A minibinder against the transcriptional regulator SarZ

The starting design is a 74-residue minibinder that lays two helices against a mostly helical surface of SarZ, an HTH-type transcriptional regulator from Treponema bryantii. All structures, and all judgments of whether a mutation helps binding, are computed rather than measured.

Target sequence: MIFKSSNLTNFGIIYREYVQFINELLKESQLTFADSIFLCNIAVNSGCSQEDISLNLHIDRAAVARSIRKMEECGFVLVSRDKNDSRKKILELSDNGKKLYGMVNSANEERLSALLKGCSQKNAEIFFSVLETCAKNSVDAVL

Starting binder: SDEEIERVHLRMFLRFIRDGGAFAREMRKAEETSDPEEKRRHRRRANMILLKHLWVQRLLSKELERLERERRAS

On the binder's first helix, Phe13, Phe16 and Ile17 cover a hydrophobic patch made of target Phe3, Leu8, Phe11, Leu131 and Cys134. On its second helix, Leu51, Leu54 and Trp55 gather around target Ile37. Further along, binder Gln57, Arg58 and Ser61 meet target Tyr15, and binder Glu68 forms a salt bridge with target Arg16. Each round mutates the baseline, meaning the best design so far.

In round 1, N47I is predicted to improve binding and becomes the baseline. Both side chains rest on target Val44 from the second helix, but isoleucine offers that nonpolar residue a hydrocarbon surface in place of a polar amide, probably a better match. Elsewhere, binder Gln57 reaches target Phe11 and binder His9 leaves target Thr9.

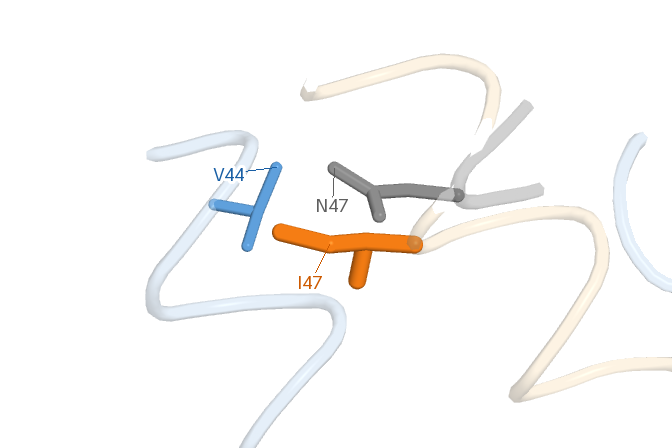
N47I beside target Val44, with the old side chain in gray, the new one in orange and the target in blue. These views use one predicted model apiece and draw its polar contacts as dashes; the text follows the consensus of the predictions, so the two can differ.

In round 2, the R25H+L51W variant is modelled as a far weaker binder than the baseline and is dropped. Before the change, binder Arg25 lies against target Glu132, and binder Leu51 against target Ile37, Cys40 and Asn41. The variant cannot be placed reliably. Tryptophan may be too bulky, or histidine too short, but this round cannot separate the two.

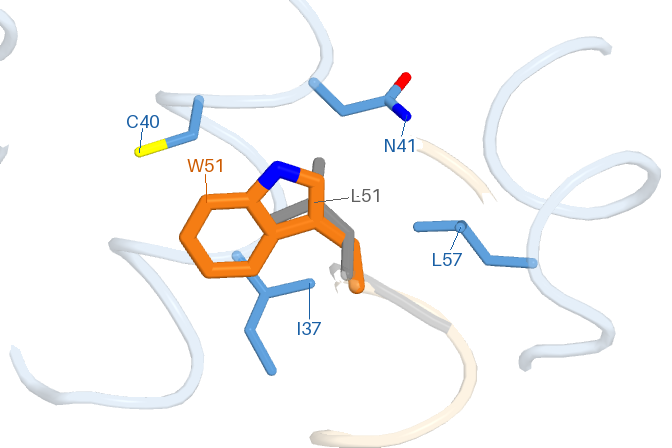
L51W with target Ile37, Cys40, Asn41 and Leu57.

With L10R+S61D in round 3, the binder is expected to grip the target better, and both mutations are kept. On the first helix, Arg10 settles against target Leu8, which Leu10 only grazes. On the second, Asp61 keeps serine's contact with target Tyr15 and adds a salt bridge to target Arg16. Binder His9 regains target Thr9, while binder Gln57 loses target Phe11. The new charge pair is a plausible cause, though either mutation could be responsible.

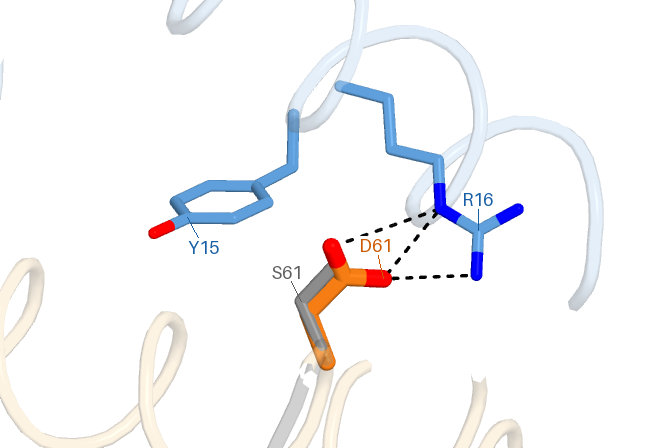
S61D with target Tyr15 and Arg16.

In round 4, E6L+R58Y produces looser predicted binding than the baseline and is set aside. Binder Leu6 makes fuller contact with target Ser5 than glutamate does. Binder Tyr58, like arginine, touches target Phe33 and hydrogen bonds through its backbone to target Tyr15. The losses lie elsewhere: binder Met48 leaves target Leu57, and binder Asp61 lies less snugly against target Arg16, which suggests a small shift of the second helix.

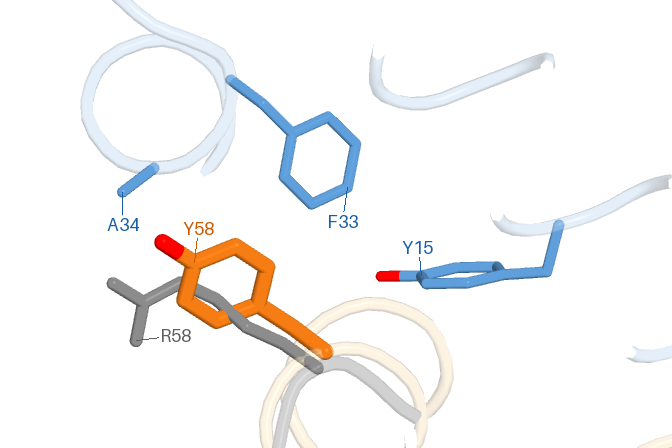
R58Y with target Tyr15, Phe33 and Ala34.

For K52F in round 5, the computed interface is far worse than that of the baseline, which stands. Binder Lys52 lies against His58 in a target loop, and the phenylalanine variant has no dependable bound structure. A rigid ring may not fit where a flexible, charged chain does.

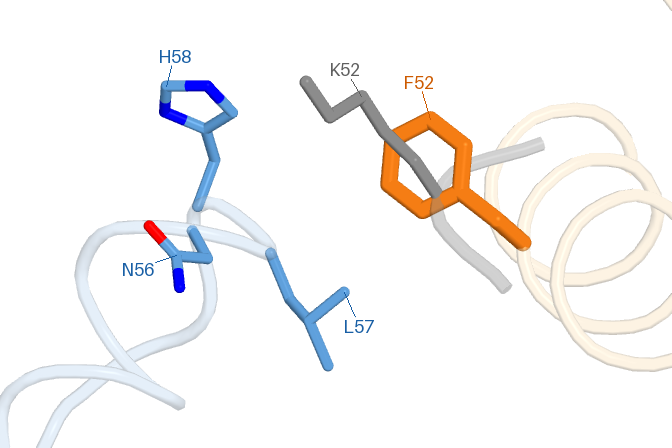
K52F with target Asn56, Leu57 and His58.

Introducing F13L+F16V in round 6 sharply lowers predicted affinity, so both phenylalanines stay. Binder Phe13 covers target Phe3, Leu8 and Phe11, and binder Phe16 also meets that last ring. With the smaller side chains, no convincing complex emerges. They remain hydrophobic but probably leave this aromatic cluster underfilled, though the cost of each alone is unknown.

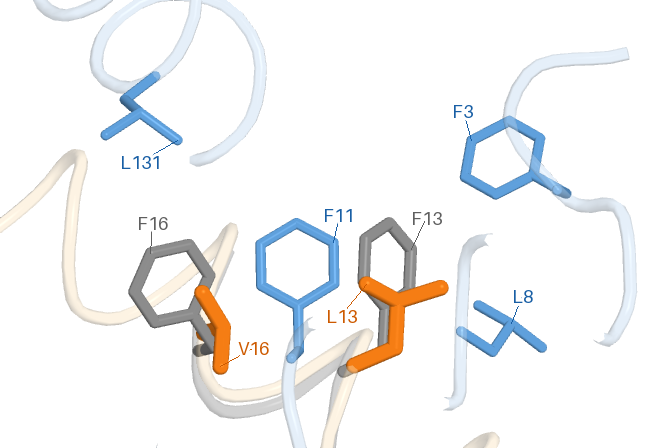
F13L+F16V laid onto the earlier design's pose, with target Phe3, Leu8, Phe11 and Leu131.

In round 7, R28N weakens modelled binding and is not kept. Arg28, on the binder's first helix, lies along target Glu132 and forms a salt bridge with it. The shorter, neutral asparagine manages only a hydrogen bond, and binder Arg25 loses its contact with the same glutamate. Charge and reach both seem useful here.

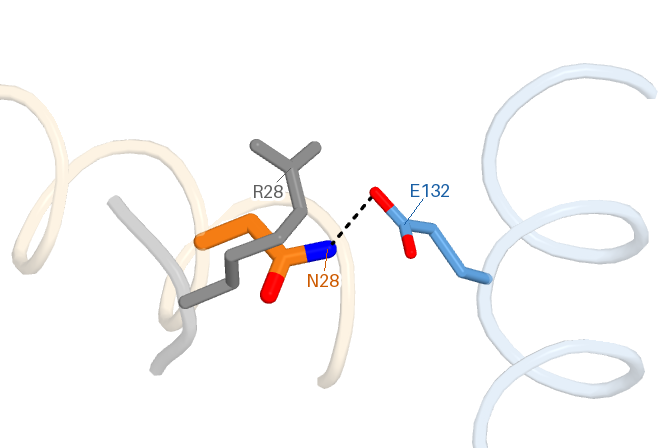
R28N with target Glu132.

The I47F+R58V variant of round 8 is predicted to be a much weaker binder than the baseline and is discarded. Binder Ile47 normally rests on target Val44, and binder Arg58 meets target Tyr15 and Phe33. The variant's placement is too uncertain to show new contacts. The ring could crowd the first site, or valine, which is short and less suited to helices, could fail to cover the second.

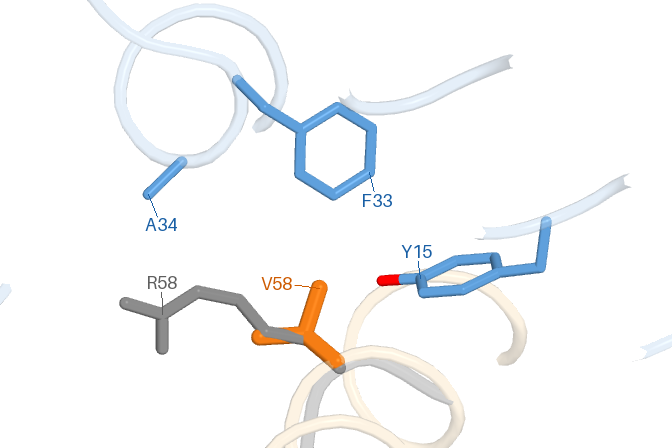
R58V laid onto the earlier design's pose, with target Tyr15, Phe33 and Ala34.

With I17L+V56A in round 9, the binder has a better computed grip, and the pair joins the baseline. Binder Leu17 touches target Cys134 as isoleucine does, and binder position 56 has no lasting target contact in either form. On the first helix, Met12 gains target Phe11 and Phe16 gains target Leu131. In exchange, binder His9 and Met48 lose target Thr9 and Leu57 respectively, and binder Leu54 loses its backbone hydrogen bond to target Tyr15. Both mutations replace beta-branched residues with better helix formers, which may help, but neither is isolated.

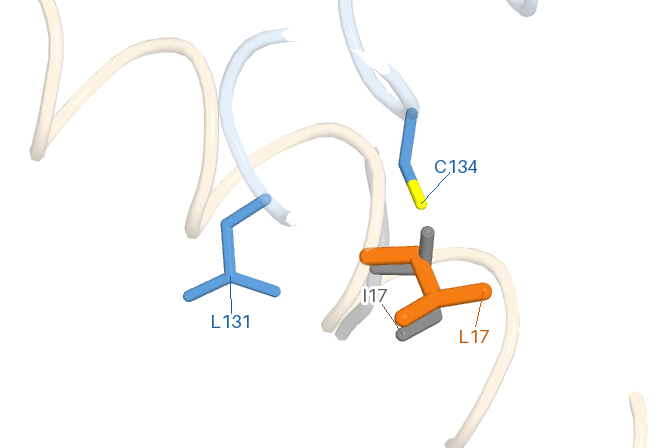
I17L with target Leu131 and Cys134.

In round 10, F16L+W55Y gives looser predicted binding, leaving the baseline unchanged. Binder Phe16 spans target Phe11, Phe127 and Leu131, whereas leucine reaches only the first. Binder Tyr55 keeps tryptophan's contacts with target Ile37, Phe38 and Ile59 but misses Ala34. Each smaller side chain covers less hydrophobic surface, so either could account for the loss.

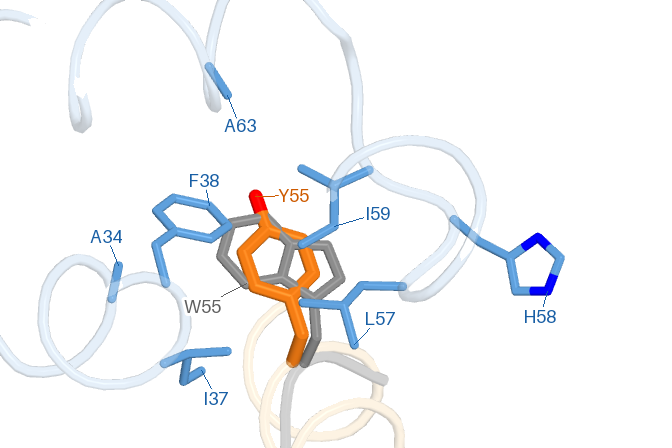
W55Y with target Ala34, Ile37, Phe38, Ile59 and their neighbors.

For R28E in round 11, the modelled interface is far poorer than the baseline's, and arginine stays. Binder Glu28 makes no stable target contact, so the salt bridge to target Glu132 is gone. Binder Leu14, Arg25 and Asp61 also lose packing against target Phe3, Glu132 and Arg16 respectively. Repulsion between the two glutamates would explain why this costs more than the neutral asparagine.

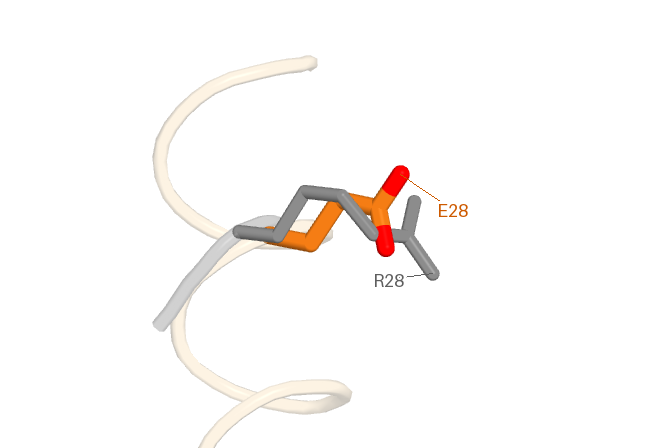
R28E with the old binder laid onto the new pose and no target residue close enough to draw.

Introducing M12Q in round 12 keeps predicted affinity about the same, and the baseline retains methionine. Binder Met12 touches target Phe11 and Tyr15. Glutamine keeps only the former, while binder His9 regains target Thr9. Its similar length and flexibility may be enough at this position.

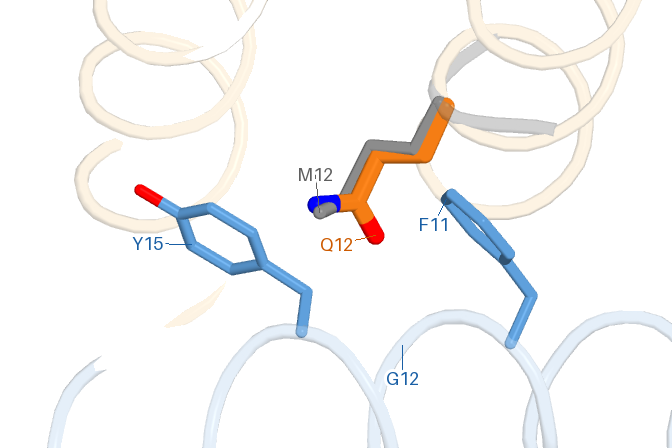
M12Q with target Phe11, Gly12 and Tyr15.

In round 13, L51W alone greatly weakens predicted binding and is rejected. Binder Trp51 still touches target Ile37 and Cys40 but trades Asn41 for Leu57. Binder Met48 makes the same trade, and binder Arg44 loses its packing against target Val44. The large ring appears to disturb the seating of the second helix. It could therefore explain round 2, although the effect of R25H remains unknown.

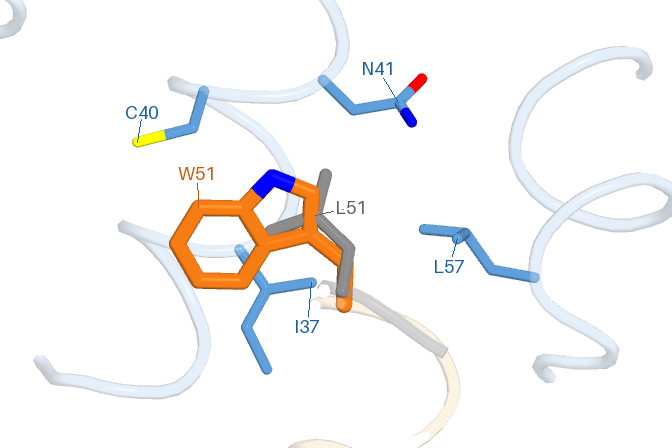
L51W with target Ile37, Cys40, Asn41 and Leu57.

The R58W variant of round 14 is computed to be a weaker binder than the baseline and is dropped. Binder Trp58 keeps the backbone hydrogen bond to target Tyr15 and the contact with Phe33 but loses Ala34, while binder Leu54 regains its backbone bond to target Tyr15. These small changes do not clearly explain the result.

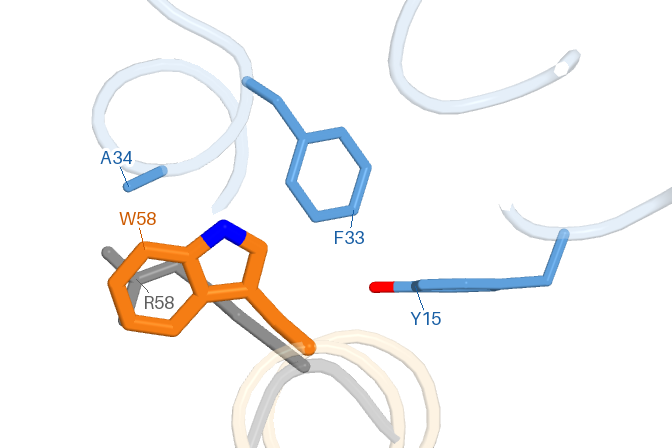
R58W with target Tyr15, Phe33 and Ala34.

With L17F+M48V in round 15, the binder is expected to hold the target far less well, and neither mutation is kept. In the baseline, binder Leu17 rests on target Cys134 and binder Met48 on target Asn41. No trustworthy arrangement is found for the variant, so crowding by phenylalanine and lost reach with valine are only possibilities.

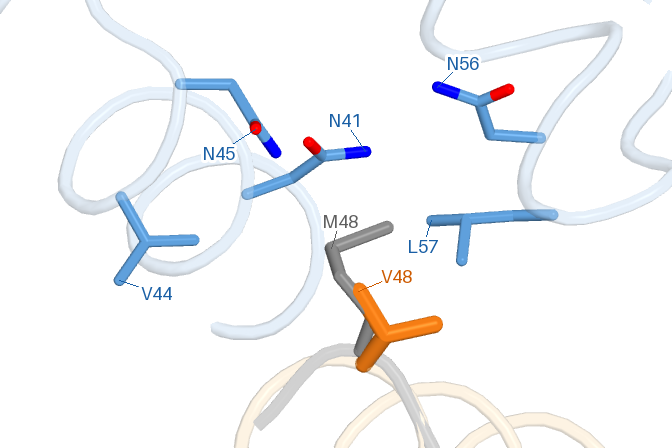
M48V laid onto the earlier design's pose, with target Asn41, Val44, Asn45, Asn56 and Leu57.

In round 16, E6F+L17D produces much looser modelled binding, and the baseline holds. Binder Glu6 only brushes target Ser5, whereas binder Leu17 sits against target Cys134. The variant again lacks a reliable placement. Putting a charged aspartate on the hydrophobic patch seems the likelier cause, though the phenylalanine may contribute.

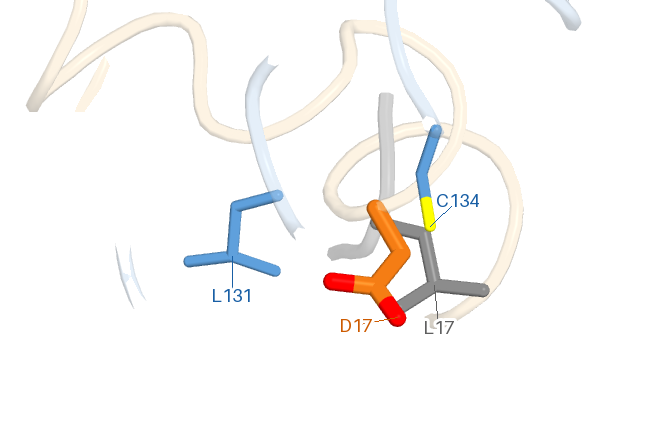
L17D laid onto the earlier design's pose, with target Leu131 and Cys134.

The best design is the one from round 9. It carries L10R+I17L+N47I+V56A+S61D and is predicted to bind far better than the start, with a confidently modelled interface.

Final binder: SDEEIERVHRRMFLRFLRDGGAFAREMRKAEETSDPEEKRRHRRRAIMILLKHLWAQRLLDKELERLERERRAS

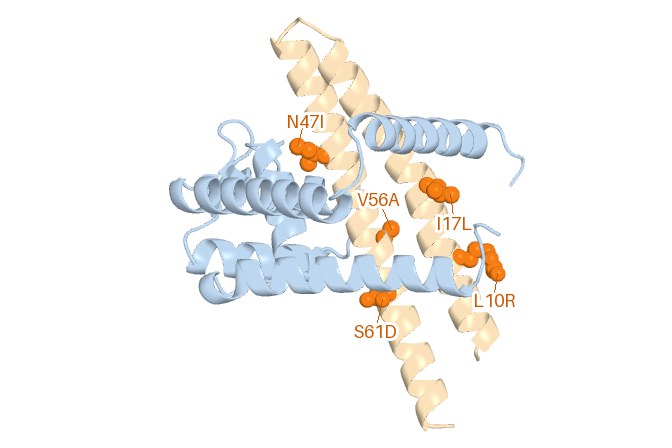
The final complex, with the target in pale blue, the binder in pale orange and the side chains that differ from the start as orange spheres.

Against SarZ, the predictions favor two closely fitted hydrophobic patches flanked by complementary charges. On the binder's first helix, that means aromatic Phe13 and Phe16 around target Phe11, with Leu17 on target Cys134. On the second, it means Ile47 on target Val44, and Leu51, Leu54 and the broad ring of Trp55 around target Ile37. At the edges, binder Arg28 supplies a positive partner for target Glu132, and binder Asp61 and Glu68 supply negative ones for target Arg16. Binder Arg10, Leu17, Ala56 and Asp61 are supported only as members of pairs, and position 12 tolerates glutamine.

The predictions argue against tryptophan at binder position 51, aromatic replacements for Lys52 or Arg58, and removing or reversing the charge at 28. With less certainty, because the mutations come in pairs, they also disfavor shrinking the interface aromatics and placing a ring or an acid at position 17.